Designing a nanobody against ribosomal protein uS3

The target is small ribosomal subunit protein uS3 from a Candidatus Parcubacteria bacterium.

Target sequence: MGQKVHPTAFRIGQTTNWISRWFTSRMYRKFLAQDVALRRFLAAKTDKAGIAKVEIERSGATTTVIISTSRPGVLVGRGGGGIEALKKDFVRLLGAQDREVRVEVREVRRPDSEAPLIAQLVAQELLKRLPFRRVMRQTITKVMQSRDVRGAKIMLSGRLGGSEMSRSEMLQQGQLPLQSLRANIDYAQKHTFTPYGVIGVKVWIYKGEVFDESAKLKGQSSP

Starting nanobody, numbered sequentially along the chain: QVQLVESGGGLVQAGGSLRLSCAASGSISSINSMGWYRQAPGKERELVAAISSGGSTNYADSVKGRFTISRDNAKNTVYLQMNSLKPEDTAVYYCNFNLFSRLPGRYILDLYWGKGTPVTVSS

Here is the predicted structure of the unmutated complex.
Amino acid sequence: MGQKVHPTAFRIGQTTNWISRWFTSRMYRKFLAQDVALRRFLAAKTDKAGIAKVEIERSGATTTVIISTSRPGVLVGRGGGGIEALKKDFVRLLGAQDREVRVEVREVRRPDSEAPLIAQLVAQELLKRLPFRRVMRQTITKVMQSRDVRGAKIMLSGRLGGSEMSRSEMLQQGQLPLQSLRANIDYAQKHTFTPYGVIGVKVWIYKGEVFDESAKLKGQSSP
Amino acid sequence: QVQLVESGGGLVQAGGSLRLSCAASGSISSINSMGWYRQAPGKERELVAAISSGGSTNYADSVKGRFTISRDNAKNTVYLQMNSLKPEDTAVYYCNFNLFSRLPGRYILDLYWGKGTPVTVSS
């Protein structure tokens, strides 16, 4: 219920978070449609790559697609052949009017603190038919071991354990100040398709407060 | 900064031949693939031919058997040998290069385009 205090929550791609809305804050309907198509394509094609974030930047005639992944070798391929194939697909999806497309793949340094990757992990473990409470406990423990994580929450919804009725269950450790404007909370959701139906996976990871560096420096230099 | 310079275009009679070349200069890291595109007046730019770093080629159906793409890695140059030219081959021809960079924790593919060289095939 109160988990929807972040108005940037997004329905695009089950592994995609809301960071892309900040890069395109002056939204044109055409650019938004392109962003949705690109993110959907990446979610469908590269589930095995462990994609944490997709950023799209537009400057002049150049569109840059930045993909953060835990397994860059899957996307890049031998000699960059994979990243070239991705660029070709991106040009097709963007309608070729953007002739300058740059593709960048970045390796994620802390996979256990990236909510999209944790949501993917939980979804995969549920498909292996592991007990869902065990998955939740083991996963939240793993997330909390990362030094930049101060709190985490996992919520599963659906026919948990193959039950006849859908329900939601959650597990939380540490702090999760969802109403704080300064809180750095990484959120993701993913749907997983079991023989019993769809299970929704939601993950929140709190990484501490974010301070504006310019405002922080000015405050410290006052007098 | 990479600069692409095309040459070899011009006017030729139907059935004739031309050889286009496109050389890259400047700060060249690793050139992955190279290609030729063309744009006729009032039409969209279309792929003509592409060649990978390993030498694998790809051709548009309209030019298969008539055009041959090749590359010289020592000179950072791509070539397009155009034989049996037809009036419908009349267009501005553009080269492009895909440059692949490996940096710590980052992999980048940048695309560069030439300025184009006009080719006119008279009947």

All structures and binding outcomes here are predictions from modeled interfaces, not measurements.

1. How do the nanobody mutations M34A, N98H and L109Y change binding? Prediction: They erode it severely, so the starting design remains the parent sequence, the best so far. Originally, CDR3's L109 rests against target I83, E84 and K87, N98 grazes the latter two, and CDR1's M34 has no steady contact. The variant cannot be placed reliably, and no single mutation can be blamed.

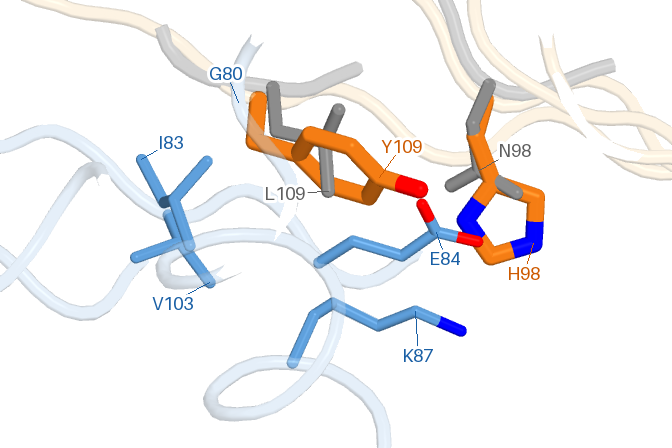
L109Y and N98H near target I83, E84 and K87, with old side chains gray, new ones orange and target residues blue. Only one of the repeated predictions is pictured each time, with dashes for its possible hydrogen bonds; a bond that most other predictions lack is treated as absent in the text.

2. If L111I were the only difference from the parent sequence, would binding stay the same? Prediction: No, it would fall sharply. CDR3's L111 only brushes target K87 and V101, yet isoleucine leaves the binding position uncertain. Such light contacts do not explain the loss.

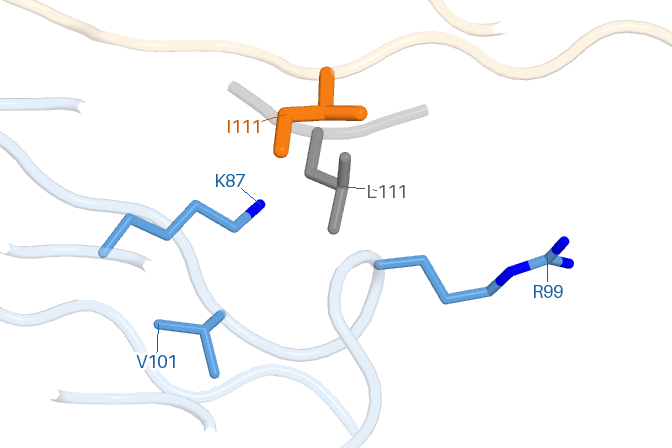
L111I beside target K87, R99 and V101.

3. What's the verdict on N98D? Prediction: Unfavorable, with weaker binding. Aspartate turns a glancing contact into a salt bridge with target K87, but CDR1 loses hydrogen bonds from N32 to the target's G79 backbone and from S33 to target E84. Those losses may outweigh the new charge pair.

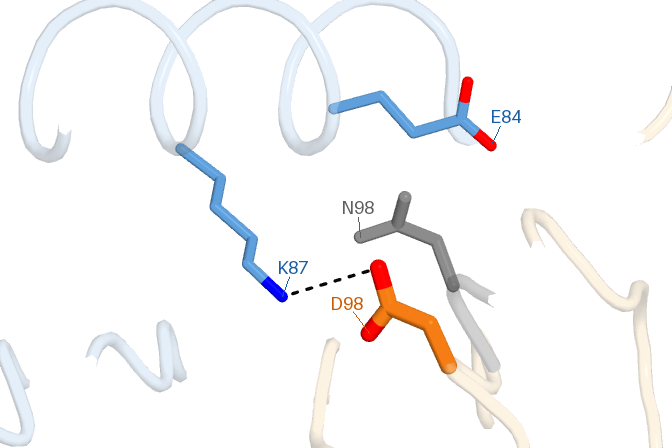
N98D beside target E84 and K87.

4. Would G105S, I108K and D110E be worth keeping? Prediction: No, binding declines steeply. In the parent sequence, these CDR3 residues follow a target strand: G105 makes a backbone hydrogen bond with E107, I108 lies against E104, and D110 forms a salt bridge with R102. The variant has no dependable fit to show which mutation hurts.

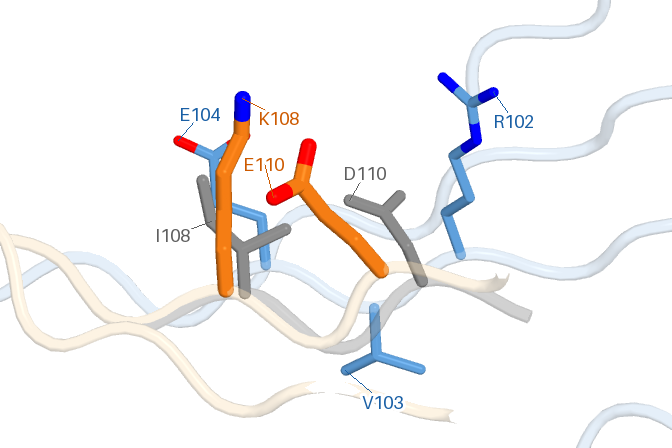
I108K and D110E near target R102, V103 and E104.

5. What would you expect from F100H, G105E and L109R? Prediction: Probably much weaker binding. No convincing complex emerges. CDR3's F100 normally covers target V76, G79, G80 and I83, and L109 also meets I83. Polar replacements may suit this greasy patch poorly, though losing the flexible G105 could matter too.

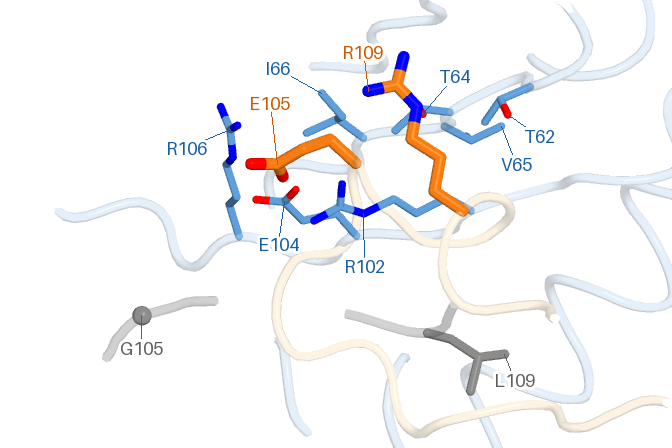
L109R and G105E laid onto the earlier design's pose, near target R102, E104 and R106.

6. What do N98Y, R106L and L111W do to binding? Prediction: They weaken it greatly. Leucine cannot keep the salt bridge from CDR3's R106 to target E104, while bulky rings replace two residues that hardly reach target K87. With the docking uncertain, either lost charge or crowding is plausible.

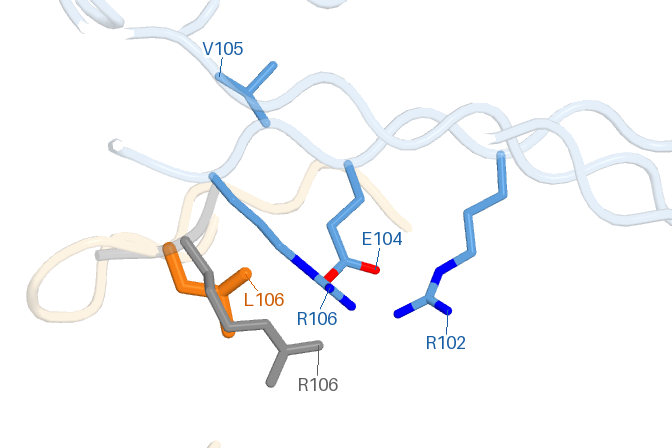
R106L beside target R102, E104 and R106.

7. With S33G alone, would binding be unchanged? Prediction: No, it would drop markedly. The binder's S33 hydrogen-bonds to target E84 through both backbone and side chain. Glycine removes the hydroxyl and may loosen CDR1, which could explain why the variant finds no clear placement.

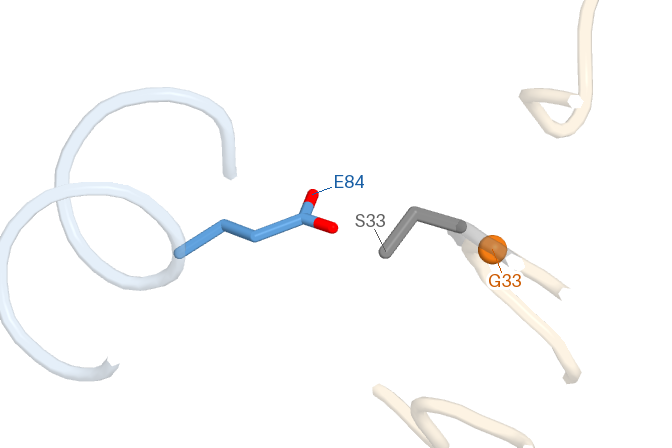
S33G beside target E84.

8. How do G105S, Y107S and L109D fare? Prediction: Unfavorably, with far weaker binding and no trustworthy pose. The original binder residues pair backbones with target E107, V105 and V103, respectively, as in a β-sheet. Serine also gives up Y107's packing against target P72, V76 and V105, while aspartate would put charge where leucine met target I83 and E84.

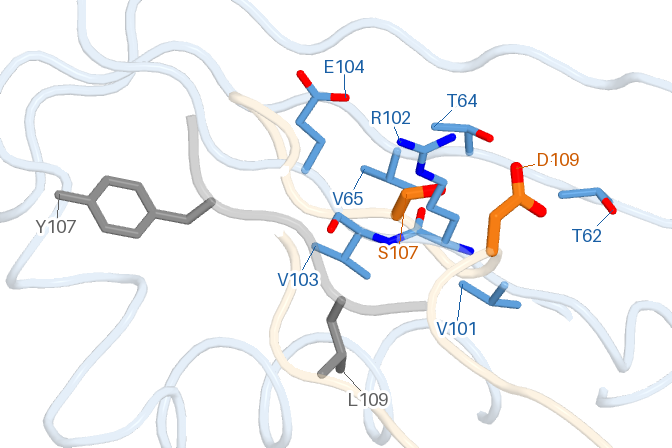
Y107S and L109D laid onto the earlier design's pose, near target R102, V103 and E104.

9. Is R106E worth adopting? Prediction: No, binding suffers heavily. The binder's arginine sits near the like charges of target R102 and R106 but forms a salt bridge with target E104. Reversing its charge leaves no credible complex. As with leucine in step 6, losing that bridge may cost more than relieving the repulsion gains.

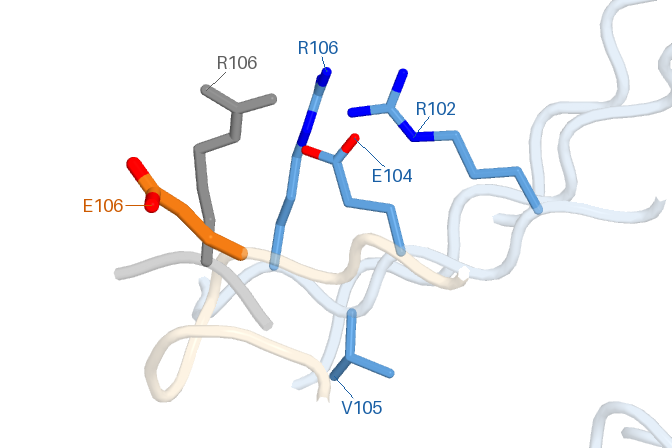
R106E laid onto the earlier design's pose, beside target R102, E104 and R106.

10. What should N32L, N98D and L111I do together? Prediction: Probably strengthen binding, so this becomes the parent sequence. L32 trades hydrogen bonds to target G79 and E84 for packing against G80 and E84. D98 forms a salt bridge with target K87, and I111 settles against target K87, E100 and V101. The binder's S53 also gains hydrogen bonds to target E84. N98D and L111I each hurt alone, so their effects seem to depend on context; N32L is never tested separately.

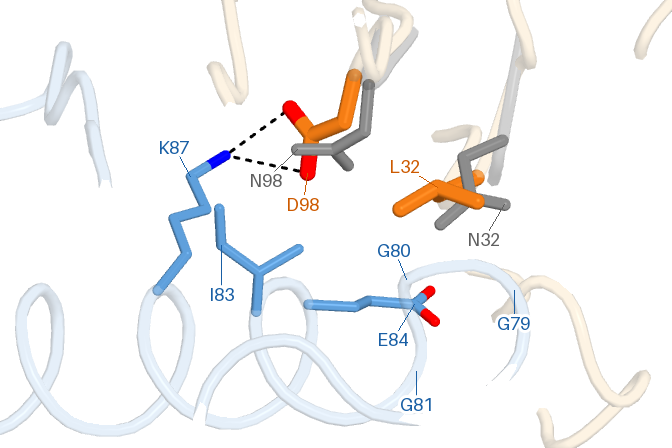
N32L and N98D near target G79, G80, E84 and K87.

11. How does M34E affect binding? Prediction: It boosts it, and E34 joins the parent sequence. Neither side chain touches the target steadily, so the effect is presumably indirect. The binder's Y37 and N96 gain hydrogen bonds to target K87, and its R106 now leans on target E104, although S53's bonds and S33's backbone bond to target E84 disappear.

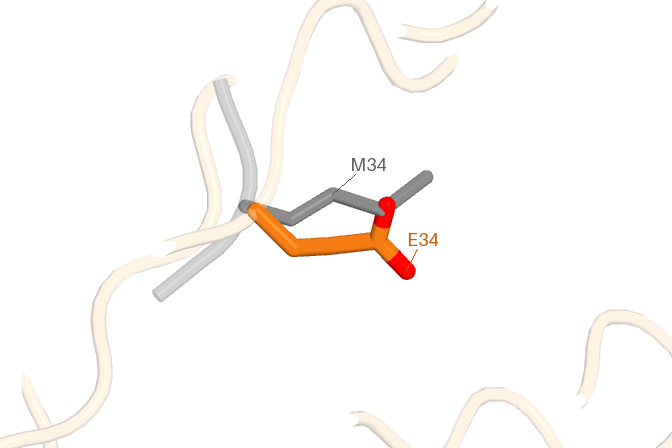
M34E, with no target residue close enough to draw.

12. Would binding hold steady with I108Y? Prediction: No, it would decrease substantially. Isoleucine lies across target R102 and E104, whereas tyrosine keeps only E104. The binder's Y37 and N96 also lose their hydrogen bonds to target K87. A compact, branched side chain may fit this strand better than a broad ring.

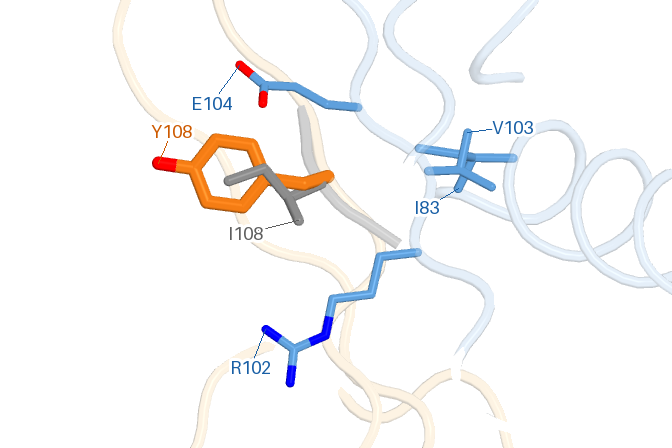
I108Y beside target R102, V103 and E104.

13. What's the verdict on T57I, D98N and L109F? Prediction: Indifferent, with no real change, so the parent sequence stands. Position 57 in CDR2 makes no steady contact either way. N98 replaces the salt bridge to target K87 with a hydrogen bond, while F109 extends packing from target I83 to E84, K87 and V103. Gains and losses may cancel.

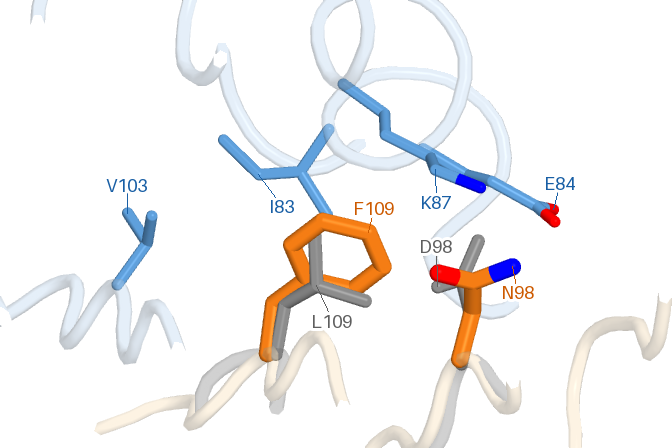
L109F and D98N near target I83, E84, K87 and V103.

14. Are F100M, D110Q and I111A worth keeping? Prediction: No, binding declines. M100 retains target V76 and G80 but misses G79. Q110 swaps the salt bridge to target R102 for a hydrogen bond and packing. A111 barely reaches target K87 and loses isoleucine's packing and backbone bond with target V101. Any of these could contribute.

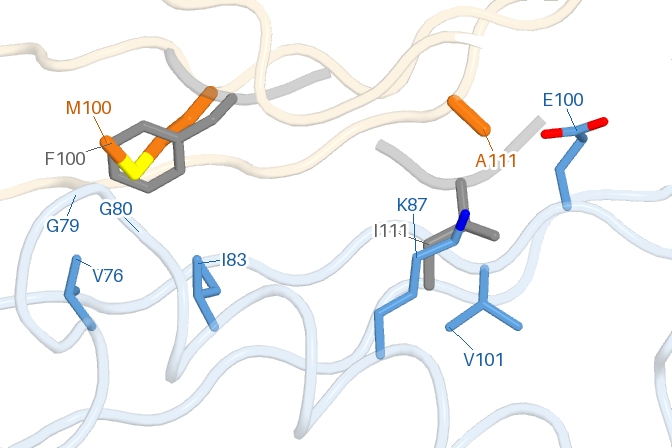
F100M and I111A near target V76, G79, K87 and V101.

15. What would you expect of F100Y, Y107F and Y112A? Prediction: Probably a large loss of binding. Y100 adds contact with target I83 and F107 with target V105, but A112 lets go of target E100, where Y112 rested. The nanobody shifts, and its Y37 and N96 lose their bonds to target K87. Extra local packing apparently cannot compensate.

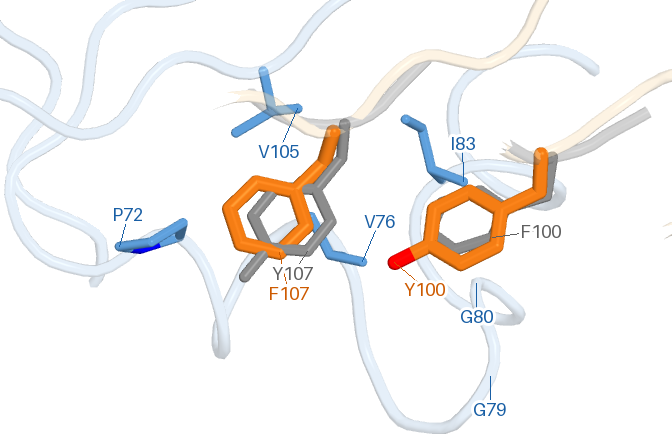
Y107F and F100Y near target P72, V76, I83 and V105.

16. How do E34A, D98L and L109Y change binding? Prediction: They erode it. L98 rests on target E84 but cannot form the salt bridge to K87, and the binder's Y37 loses its bond to that lysine too. Y109 keeps target I83 and adds V76, while A34 still lacks steady contact. Weaker support around target K87 is a plausible cause.

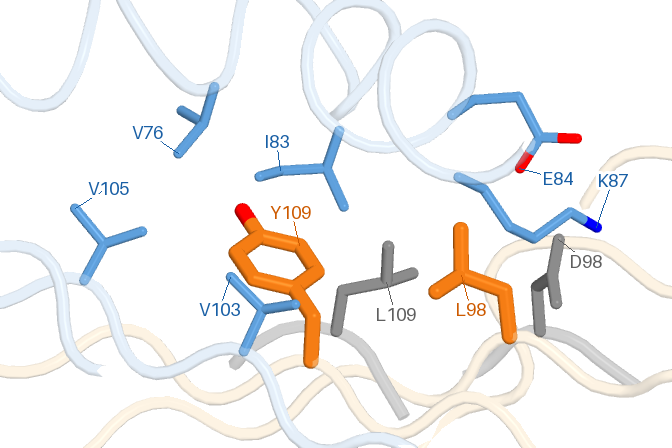
L109Y and D98L near target V76, I83, E84 and K87.

The best design comes from step 11 and carries N32L, M34E, N98D and L111I. It has a confidently modeled interface and is predicted to bind far better than the start.

Final sequence: QVQLVESGGGLVQAGGSLRLSCAASGSISSILSEGWYRQAPGKERELVAAISSGGSTNYADSVKGRFTISRDNAKNTVYLQMNSLKPEDTAVYYCNFDLFSRLPGRYILDIYWGKGTPVTVSS

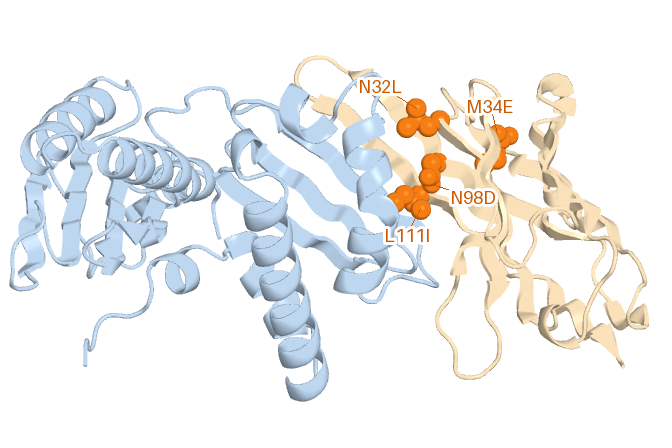
The final complex, with the target pale blue, the binder pale orange and the mutated side chains as orange spheres.

What does this target want? The predictions favor a CDR3 whose G105, Y107, L109 and I111 pair backbones with target E107, V105, V103 and V101. Along that strand, they favor a positive binder R106 for target E104, a negative D110 for target R102 and a compact I108 between them. The binder's F100, Y107 and L109 supply hydrophobic cover around target P72, V76 and I83.

On the target's helix, K87 is best served in these models by polar partners, the binder's D98, Y37 and N96, with E34 apparently helping indirectly. Target E84 takes a hydrogen bond from S33 and packing from L32. The predictions argue against glycine at binder position 33, tyrosine at 108, charge reversal at 106, and adopting N98D or L111I alone in the starting design.